The target, a virion structural protein from unclassified Caudoviricetes (possibly a single domain of it): MAITIPYTRLASFKNLDKNLRWGQAFHSHMELHKITNPEDKEWCDKLWNADDRTAADLLASVVDYNN

The starting binder, an antibody Fv: VH: EVQLVESGGVLVKPGGSLKLSCAASGFAFSNWIMSWVRQTPEKRLEWVATITNSGSSTYYTDDVKGRFTVSRDNARNNLFLQMSHLRSEDTGIYYCSRPAVFPRAGFWGRGTTLTVSS VL: DIQMTQSPTSLSVSVGETVTITCRISENIGKHLAWYQQKEGKSPQLLVYAADNLEDGVPSRFSGSGSGTQYSLKINSLQSEDFGNYYCQHEGYDSWTFGGGTKVEIK

The predicted pose of the binder on its target:
């Protein structure tokens, strides 16, 4: 998996769209729809479909705490 | 609900060895980096070690390099700290920690107390 | 090596006062800074992460600010349950550093 999310981008993001789950809002914010690699796209699709608990677990696997 | 339960802290003589354990539940443990942090009797907080989610990389504060080894068992949701050549300055409360990843809060266990004394 | 200097070391204050705690760091840490509260006999509890994000459930009288090499925690109108120890922390895979702590006690 090549996806890496900088901690500061994750920590500073706020979901202001009440029509979206947190994972959907973050997916849109990071423009993850542009990822076409099959393995990475699968992860992005999981984030889109996730509730908040699952979204945090998915993001934990790809967060870069040094950035 | 997230739970982190540390165990194994006891009184040990200087030069001794001890393995601490942390049992994790309520989250996808294998997805998260995990850390050990200790609190000295003077109430200072000191980072001890960090291990990546897969266990592929480990990091240590200088004071413990060569003496402590952090490890994890992702199948059983356990984090470990193997300690050797213990010194009196290793005395403290050892906490298992899961760092924050929004929207989930960071989490610390209740700690386990290690005393290194003659 | 990242060095963190937390000030003041202690405060003696009354309920209702406003408190500011400062953390200075030896290099720019890109807002990878958290604030923790520890009450007697308890483990540390996260208050603020990424410099200025309030943890869920933390009262709005707490706020974090700062960037680069200097960060602050502010407690507006301090309450009796706010007495205890406060710590700043830098987070990274290979170096996590804590400030020396600030004891906030009743005057």
């Amino acid at each position: 998996m090549a996806i890496t999310i900088p901690y500061t981008r994750l920590a500073s993001f706020k979901n202001l769209d009440k029509n979206l789950r947190w994972g959907q809002a973050f997916h849109s914010h990071m423009e993850l729809h542009k990822i076409t690699n099959p393995e990475d796209k699968e992860w992005c699709d999981k984030l889109w479909n996730a509730d908040d608990r699952t979204a945090a677990d998915l993001l934990a696997s790809v967060v870069d705490y040094n950035n | 609900e997230v739970q982190l339960v540390e165990s194994g802290g006891v009184l040990v003589k200087p030069g001794g060895s001890l393995k601490l354990s942390c049992a994790a539940s309520g989250f996808a443990f294998s997805n998260w980096i995990m850390s050990w942090v200790r609190q000295t009797p003077e109430k200072r907080l000191e980072w001890v070690a960090t291990i990546t989610n897969s266990g592929s990389s480990t990091y240590y504060t200088d004071d413990v390099k060569g003496r402590f080894t952090v490890s994890r068992d992702n199948a059983r949701n356990n984090l470990f700290l193997q300690m050797s050549h213990l010194r009196s300055e290793d005395t403290g409360i050892y906490y298992c920690s899961r760092p924050a990843v929004f929207p989930r809060a960071g989490f610390w266990g209740r700690g386990t107390t290690l005393t290194v004394s003659s | 090596d990242i060095q963190m200097t937390q000030s003041p070391t202690s405060l003696s204050v009354s309920v209702g006062e406003t408190v500011t705690i400062t953390c200075r760091i030896s290099e720019n840490i890109g807002k990878h800074l958290a604030w923790y509260q520890q009450k007697e006999g308890k483990s540390p509890q996260l208050l603020v992460y990424a410099a200025d994000n309030l943890e869920d459930g933390v009262p709005s009288r707490f706020s974090g600010s700062g960037s680069g090499t200097q960060y602050s925690l502010k407690i507006n109108s301090l309450q009796s349950e706010d007495f205890g120890n406060y710590y700043c922390q830098h987070e990274g895979y290979d170096s996590w550093t804590f400030g020396g702590g600030t004891k906030v006690e009743i005057k």

The site includes helical target residues from Y7 to S12, at W22 and from D52 to S61, along with the loop residues Y65, N66 and N67. Binder residues are marked HC (heavy chain) or LC (light chain) and are numbered sequentially along each chain, not by an antibody scheme. Every structure and every effect on binding here is a computational prediction, not a measurement.

Q: The first variant has F to P at HC position 102 and G to S at LC position 30. The phenylalanine rests against target W22, and the glycine grazes target T8. In which direction does the pair push predicted binding?

A: Sharply upward, and both replacements are carried forward. The proline contacts target L10 as well as W22, while the serine still only grazes T8. A compact, rigid ring may suit this hydrophobic patch, although neither replacement can be credited separately.

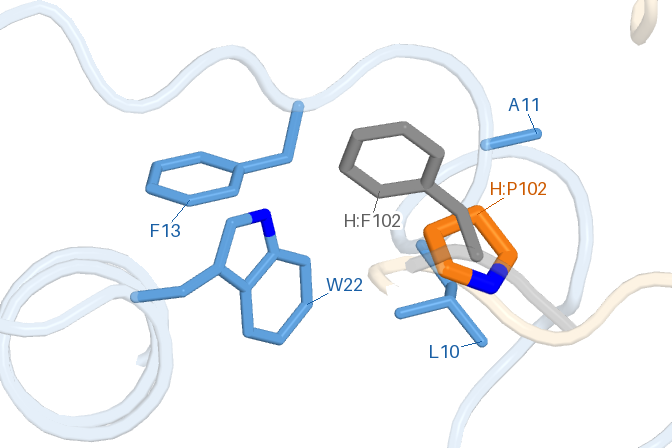
F to P at HC position 102, with the old side chain gray, the new one orange, and target L10, A11, F13 and W22 blue. In every panel, a dashed line is a polar contact in that particular model; only those that persist from model to model count as bonds in the text.

Q: Take N to A at HC position 31, P to N at HC position 102 and R to Y at HC position 104. HC N31 hydrogen-bonds to the backbone of target D57 and S61, HC P102 touches target L10 and W22, and HC R104 meets target A56 and the like-charged R53. Is this a stronger binder, a weaker one, or no change?

A: A much weaker binder, by prediction. HC A31 keeps the S61 bond, HC N102 bonds to the backbone of target L10 and F13, and HC Y104 lies against target D52 and A56. However, HC P103 loses target D52 and A56, so a shifted loop may outweigh the new hydrogen bonds.

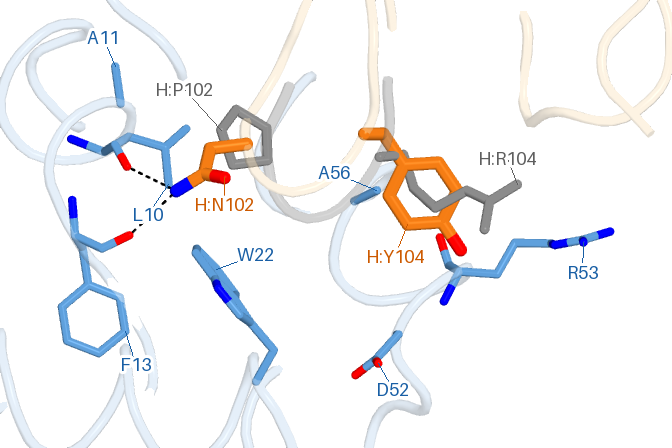
P to N at HC position 102 and R to Y at HC position 104, with target L10, F13, W22, D52, R53 and A56.

Q: HC V101 nestles against target L59 and A60. Is V to G at position 101 any cause for concern?

A: Yes, binding is predicted to worsen greatly. Glycine makes no lasting contact, and the binder loses contacts with target W22, D52 and S61 elsewhere. Valine probably both fills a hydrophobic space and steadies its loop, CDR-H3.

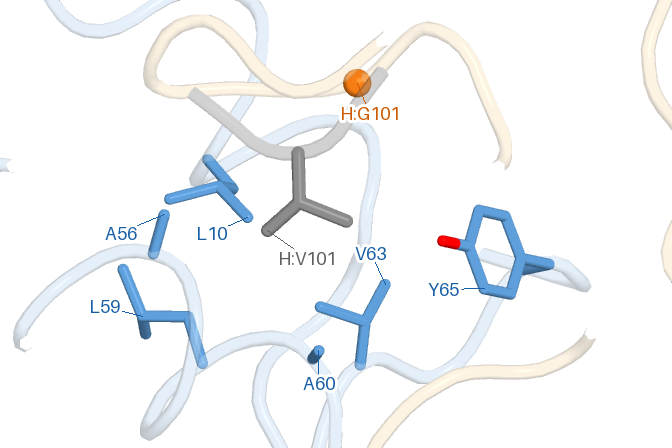
V to G at HC position 101, with target L10, A56, L59, A60 and Y65.

Q: This variant combines A to N at HC position 100, D to Y at LC position 52 and Y to G at LC position 93. HC A100 brushes target Y7 and Y65, LC D52 has no stable contact, and LC Y93 leans on target Y65 and N66. What happens to affinity?

A: Predicted affinity rises, and all three replacements are kept. HC N100 forms a backbone hydrogen bond with target Y65, LC Y52 stays clear of the target, and LC G93 only brushes Y65. LC H32 now presses on Y65, while HC P102 loses target W22. A better fit around Y65 may explain the combined gain.

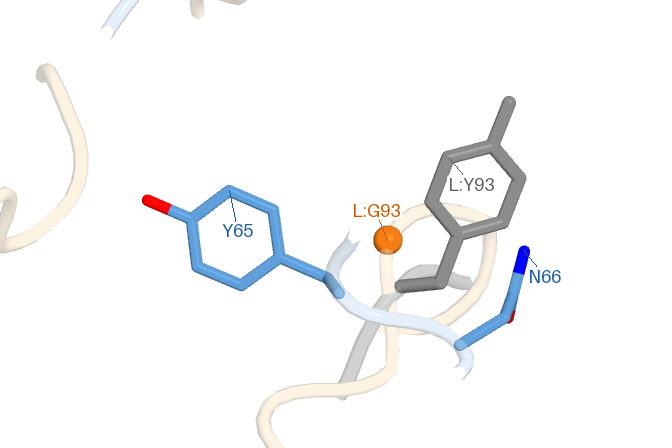
Y to G at LC position 93, with target Y65 and N66.

Q: HC P99 sits against target Y65. Relative to the best design so far, would P to S at position 99 be expected to raise or lower binding?

A: Lower it greatly, most likely. The variant cannot be placed reliably on the target, so its contacts are unknown. Serine may lack the rigidity and nonpolar surface that proline offers beside the tyrosine ring.

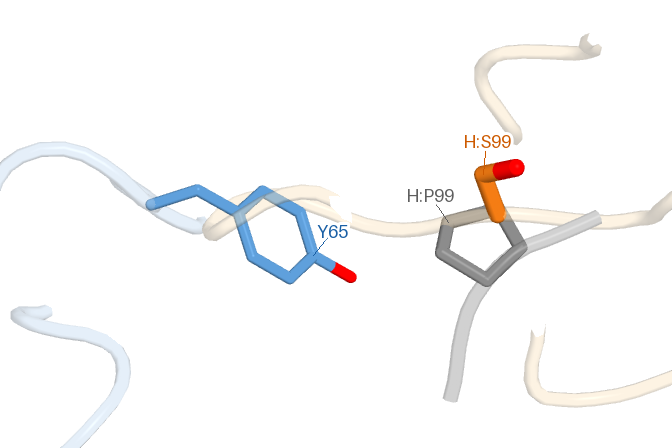
P to S at HC position 99 beside target Y65, with the variant laid onto the earlier design's pose.

Q: Consider P to I at both HC positions 102 and 103. HC P102 touches target L10, and HC P103 fits against target W22, D52, A55 and A56. Which bin does this go in: stronger, weaker or unchanged?

A: Far weaker, as computed, with no trustworthy bound structure. Isoleucine is hydrophobic too, which suggests that at least one proline matters for the shape it gives the loop.

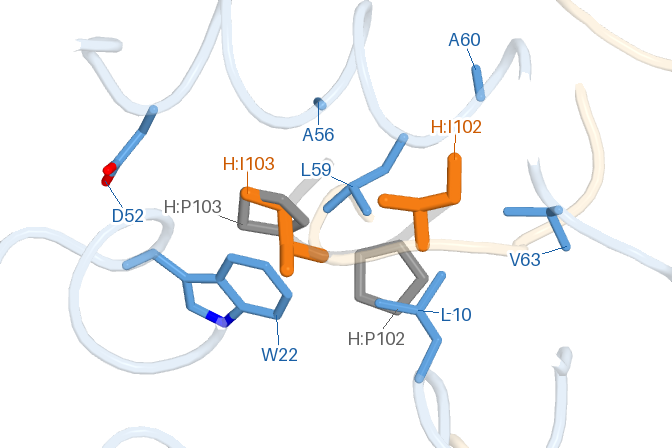
P to I at HC positions 102 and 103, with target L10, W22, D52, A56 and L59.

Q: HC N53 lightly touches target A60 and S61. Should N to I at position 53 worry us?

A: No, it seems to leave predicted binding alone, and it is not kept. Isoleucine settles against target S61, but covering a small polar residue probably earns little.

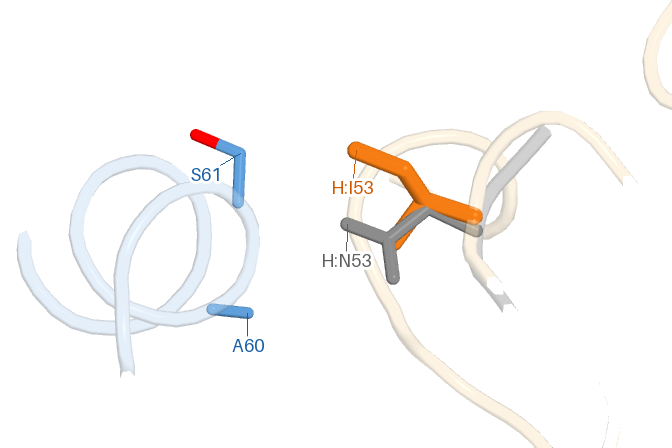
N to I at HC position 53, with target A60 and S61.

Q: HC N53 skims target A60 and S61, and HC P102 contacts target L10. What do N to D at position 53 and P to L at position 102 do to affinity?

A: They reduce predicted affinity severely, leaving no dependable structure to inspect. Since position 53 tolerates isoleucine, the lost proline is the likelier cause, although the new negative charge could contribute.

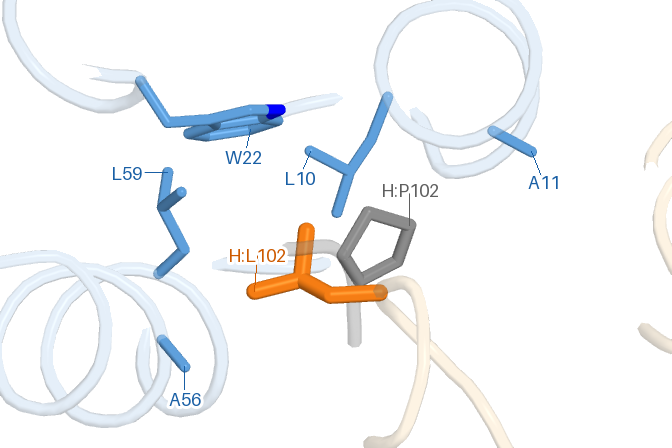
P to L at HC position 102, with target L10, A11, W22, A56 and L59.

Q: Next come N to Y at HC position 31 and W to H at LC position 96. The asparagine contacts target D57 and S61 and bonds to their backbone, while the tryptophan rests on target Y65. Would binding be expected to rise or fall?

A: Neither, most likely, and the best design so far stands. HC Y31 still touches D57 and S61 and keeps the S61 backbone bond. LC H96 loses Y65, HC N100 loses its bond to it, and LC G93 gains a backbone bond with target N66. These shifts may roughly cancel.

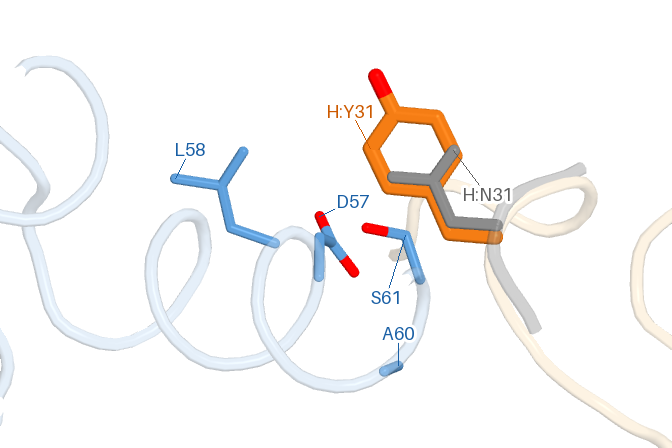
N to Y at HC position 31, with target D57, L58, A60 and S61.

Q: HC P102 lies against target L10. Which way does P to D at position 102 move predicted binding?

A: Downward. Aspartate reaches target W22 as well as L10, but HC N100 loses its bond to target Y65, and LC H32 slips off target N66 and N67. This lone replacement suggests a cost for putting charge on the hydrophobic patch, loosening the loop, or both.

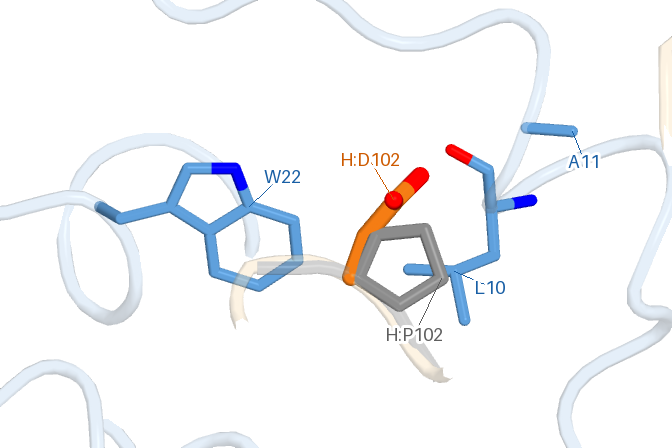
P to D at HC position 102, with target L10, A11 and W22.

Q: HC N31 bonds to the backbone of target D57 and S61, and LC W96 contacts target Y65. Do N to S at HC position 31 and W to S at LC position 96 make a stronger binder, a weaker one, or no change?

A: No appreciable change is predicted, and neither is kept. HC S31 retains the S61 bond, which joins the backbones and needs no particular side chain. LC S96 leaves Y65, while LC G93 again bonds to target N66. The large tryptophan appears dispensable.

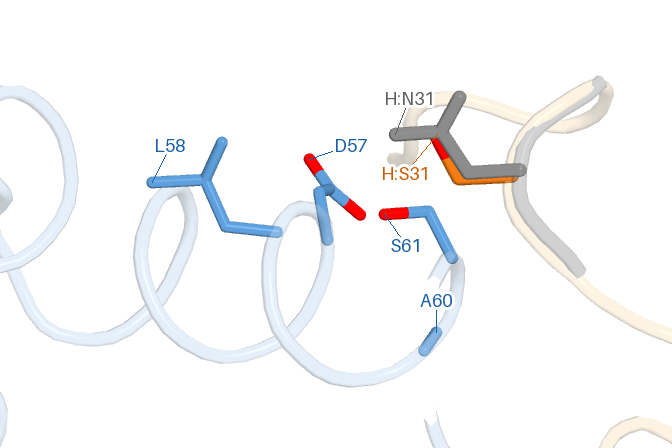
N to S at HC position 31, with target D57, L58, A60 and S61.

Q: Take N to S at HC position 100, P to I at HC position 103 and Y to R at LC framework position 49. The asparagine has a backbone bond with target Y65, the proline meets target W22, D52, A55 and A56, and the tyrosine touches target A11. Is there reason for concern?

A: Yes, binding is predicted to worsen. HC S100 only grazes Y65, HC I103 keeps the proline's partners, and LC R49 touches target Y7 and A11. HC V101 shifts from target L59 and A60 to L10 and A56, so the loop may sit less well, though no single replacement can be blamed.

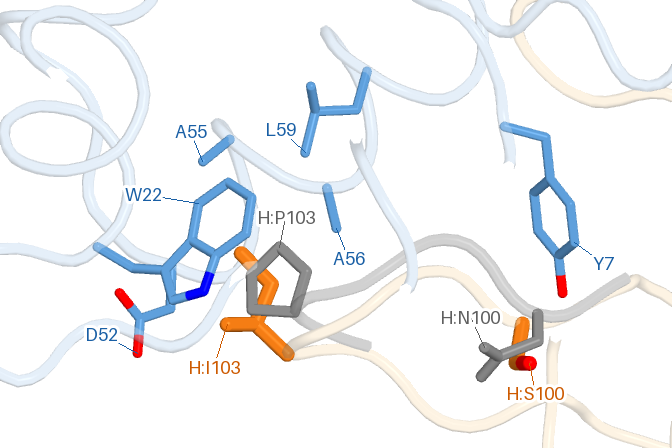
P to I at HC position 103 and N to S at HC position 100, with target Y7, W22, D52, A55 and A56.

Q: This variant has N to V at HC position 53 and H to Q at LC position 32. The asparagine skims target A60 and S61. The histidine touches target Y7, T8 and Y65 to N67, and bonds to the Y65 backbone. What does the pair do to affinity?

A: It leaves predicted affinity about the same and is not kept. Valine makes no lasting contact, and HC N100 loses its Y65 bond. Glutamine keeps Y7, T8 and its own bond to the Y65 backbone, which may matter more than the histidine's breadth of contact.

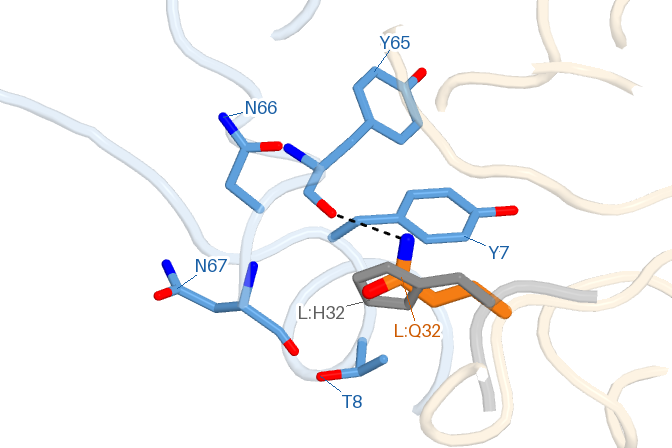
H to Q at LC position 32, with target Y7, T8, Y65, N66 and N67.

Q: LC Y49 rests on target A11. Would Y to N at position 49 be expected to raise or lower binding?

A: Neither; it would likely leave binding unchanged, so the tyrosine stays. Asparagine hydrogen-bonds to target Y7, and HC P102 picks up A11, apparently an even trade.

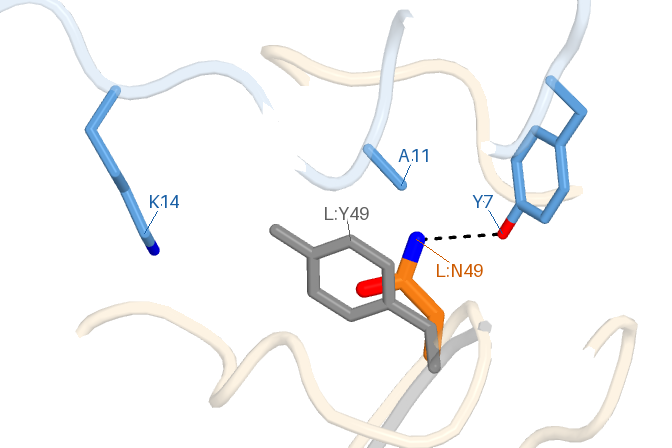
Y to N at LC position 49, with target Y7, A11 and K14.

Q: Combine P to I at HC position 99, L to P at LC position 54 and G to K at LC position 93. HC P99 presses on target Y65, while LC L54 and LC G93 just reach target K14 and Y65, respectively. Where does predicted binding go?

A: Steeply downward. The new residues keep much the same contacts, with the lysine also brushing target N66, so local contacts do not explain the drop. Farther away, HC N31 loses packing against target D57 and its bond with target S61, hinting at a wider shift.

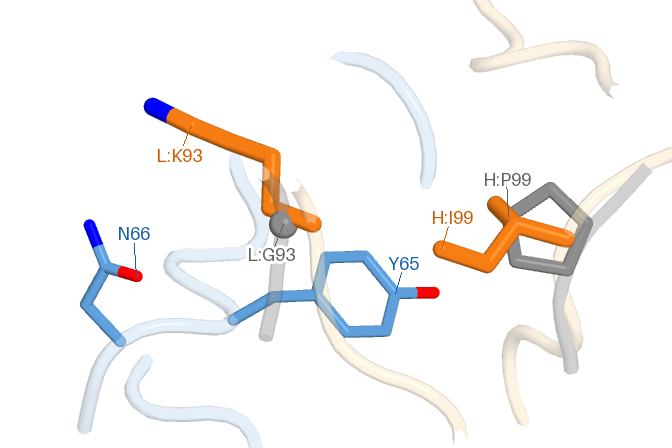
P to I at HC position 99 and G to K at LC position 93, with target Y65 and N66.

Q: Consider A to N at HC position 28, P to V at HC position 103 and H to T at LC position 32. The alanine touches target D57 and makes a backbone bond with it, the proline meets target W22, D52, A55 and A56, and the histidine spans target Y7, T8 and Y65 to N67. Stronger, weaker or unchanged?

A: Far weaker, by prediction, and the bound arrangement is too uncertain to read. Every variant lacking HC P103 fares poorly, but each carries other replacements too.

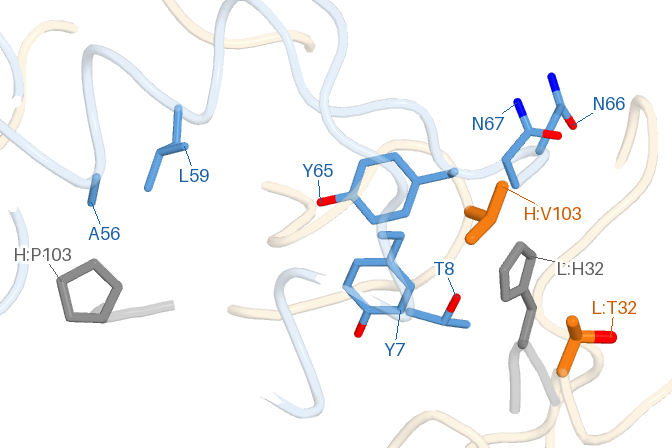
P to V at HC position 103 and H to T at LC position 32, laid onto the earlier design's pose, with target Y7, T8, A56, L59 and Y65.

Q: LC H32 contacts target Y7, T8 and Y65 to N67, with a hydrogen bond to the Y65 backbone. Should H to N at position 32 worry us?

A: No, it is predicted to enhance binding, and it is carried forward. Asparagine keeps Y7 and the Y65 bond. HC N100 switches its backbone bond from Y65 to Y7, HC P102 gains Y7, and HC V101 trades target A60 for Y65, while LC Y49 loses target A11. The smaller amide may preserve the hydrogen bond while letting CDR-H3 settle more snugly.

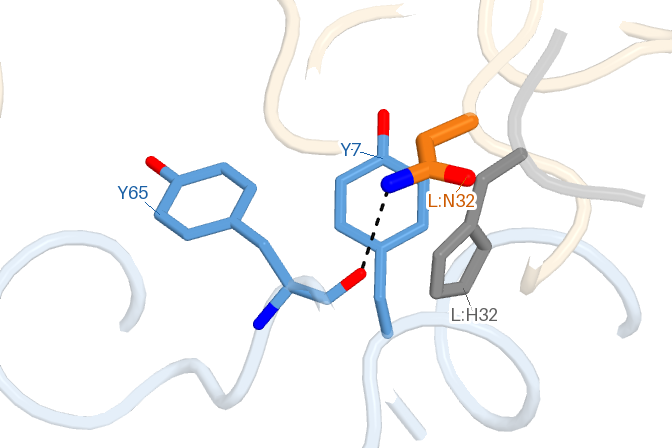
H to N at LC position 32, with target Y7 and Y65 and the old binder laid onto the new pose.

Q: LC K31 touches target A11 and hydrogen-bonds to target S12, while LC N53 grazes A11. What do K to L at position 31 and N to E at position 53 do to affinity?

A: They leave predicted affinity about where it is and are not kept. Leucine retains A11 but loses the S12 bond, and glutamate forms a salt bridge with target K14. Gain and loss may offset each other.

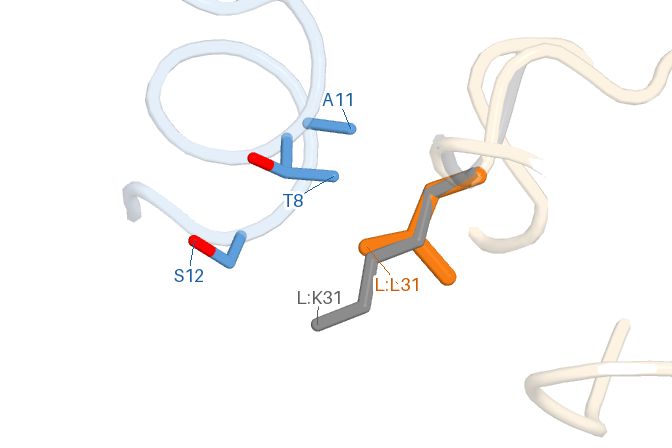
K to L at LC position 31, with target T8, A11 and S12.

The best design overall carries the new residues HC N100, HC P102, LC S30, LC N32, LC Y52 and LC G93. It is predicted to bind far better than the start, and its interface is modelled with confidence.

Its sequence: VH: EVQLVESGGVLVKPGGSLKLSCAASGFAFSNWIMSWVRQTPEKRLEWVATITNSGSSTYYTDDVKGRFTVSRDNARNNLFLQMSHLRSEDTGIYYCSRPNVPPRAGFWGRGTTLTVSS VL: DIQMTQSPTSLSVSVGETVTITCRISENISKNLAWYQQKEGKSPQLLVYAAYNLEDGVPSRFSGSGSGTQYSLKINSLQSEDFGNYYCQHEGGDSWTFGGGTKVEIK

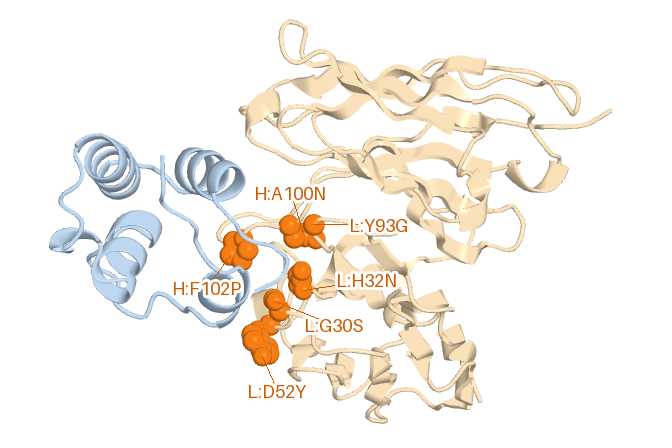
The whole final complex, with the target pale blue, the binder pale orange and the side chains that differ from the start as orange spheres.

Against this target, the predictions favor a compact, rigid, largely nonpolar CDR-H3. HC P99 meets target Y65, HC V101 meets target L59 and Y65, HC P102 meets target Y7 and L10, and HC P103 meets target W22 and the helix around A56. Single replacements support the choices at HC positions 99, 101 and 102, whereas the case for HC P103, HC N100 and LC G93 rests on combinations.

Around that core, the predictions favor a small amide at LC position 32 that can bond to the backbone of target Y65. HC A28, N31 and W32 hold the target helix near D57 and S61, with some side-chain freedom at position 31. HC position 53 and LC positions 49 and 96 accept some replacements without gain. The main things to avoid are removing the CDR-H3 prolines, cutting HC V101 down to glycine, and placing a charge against target L10 and W22.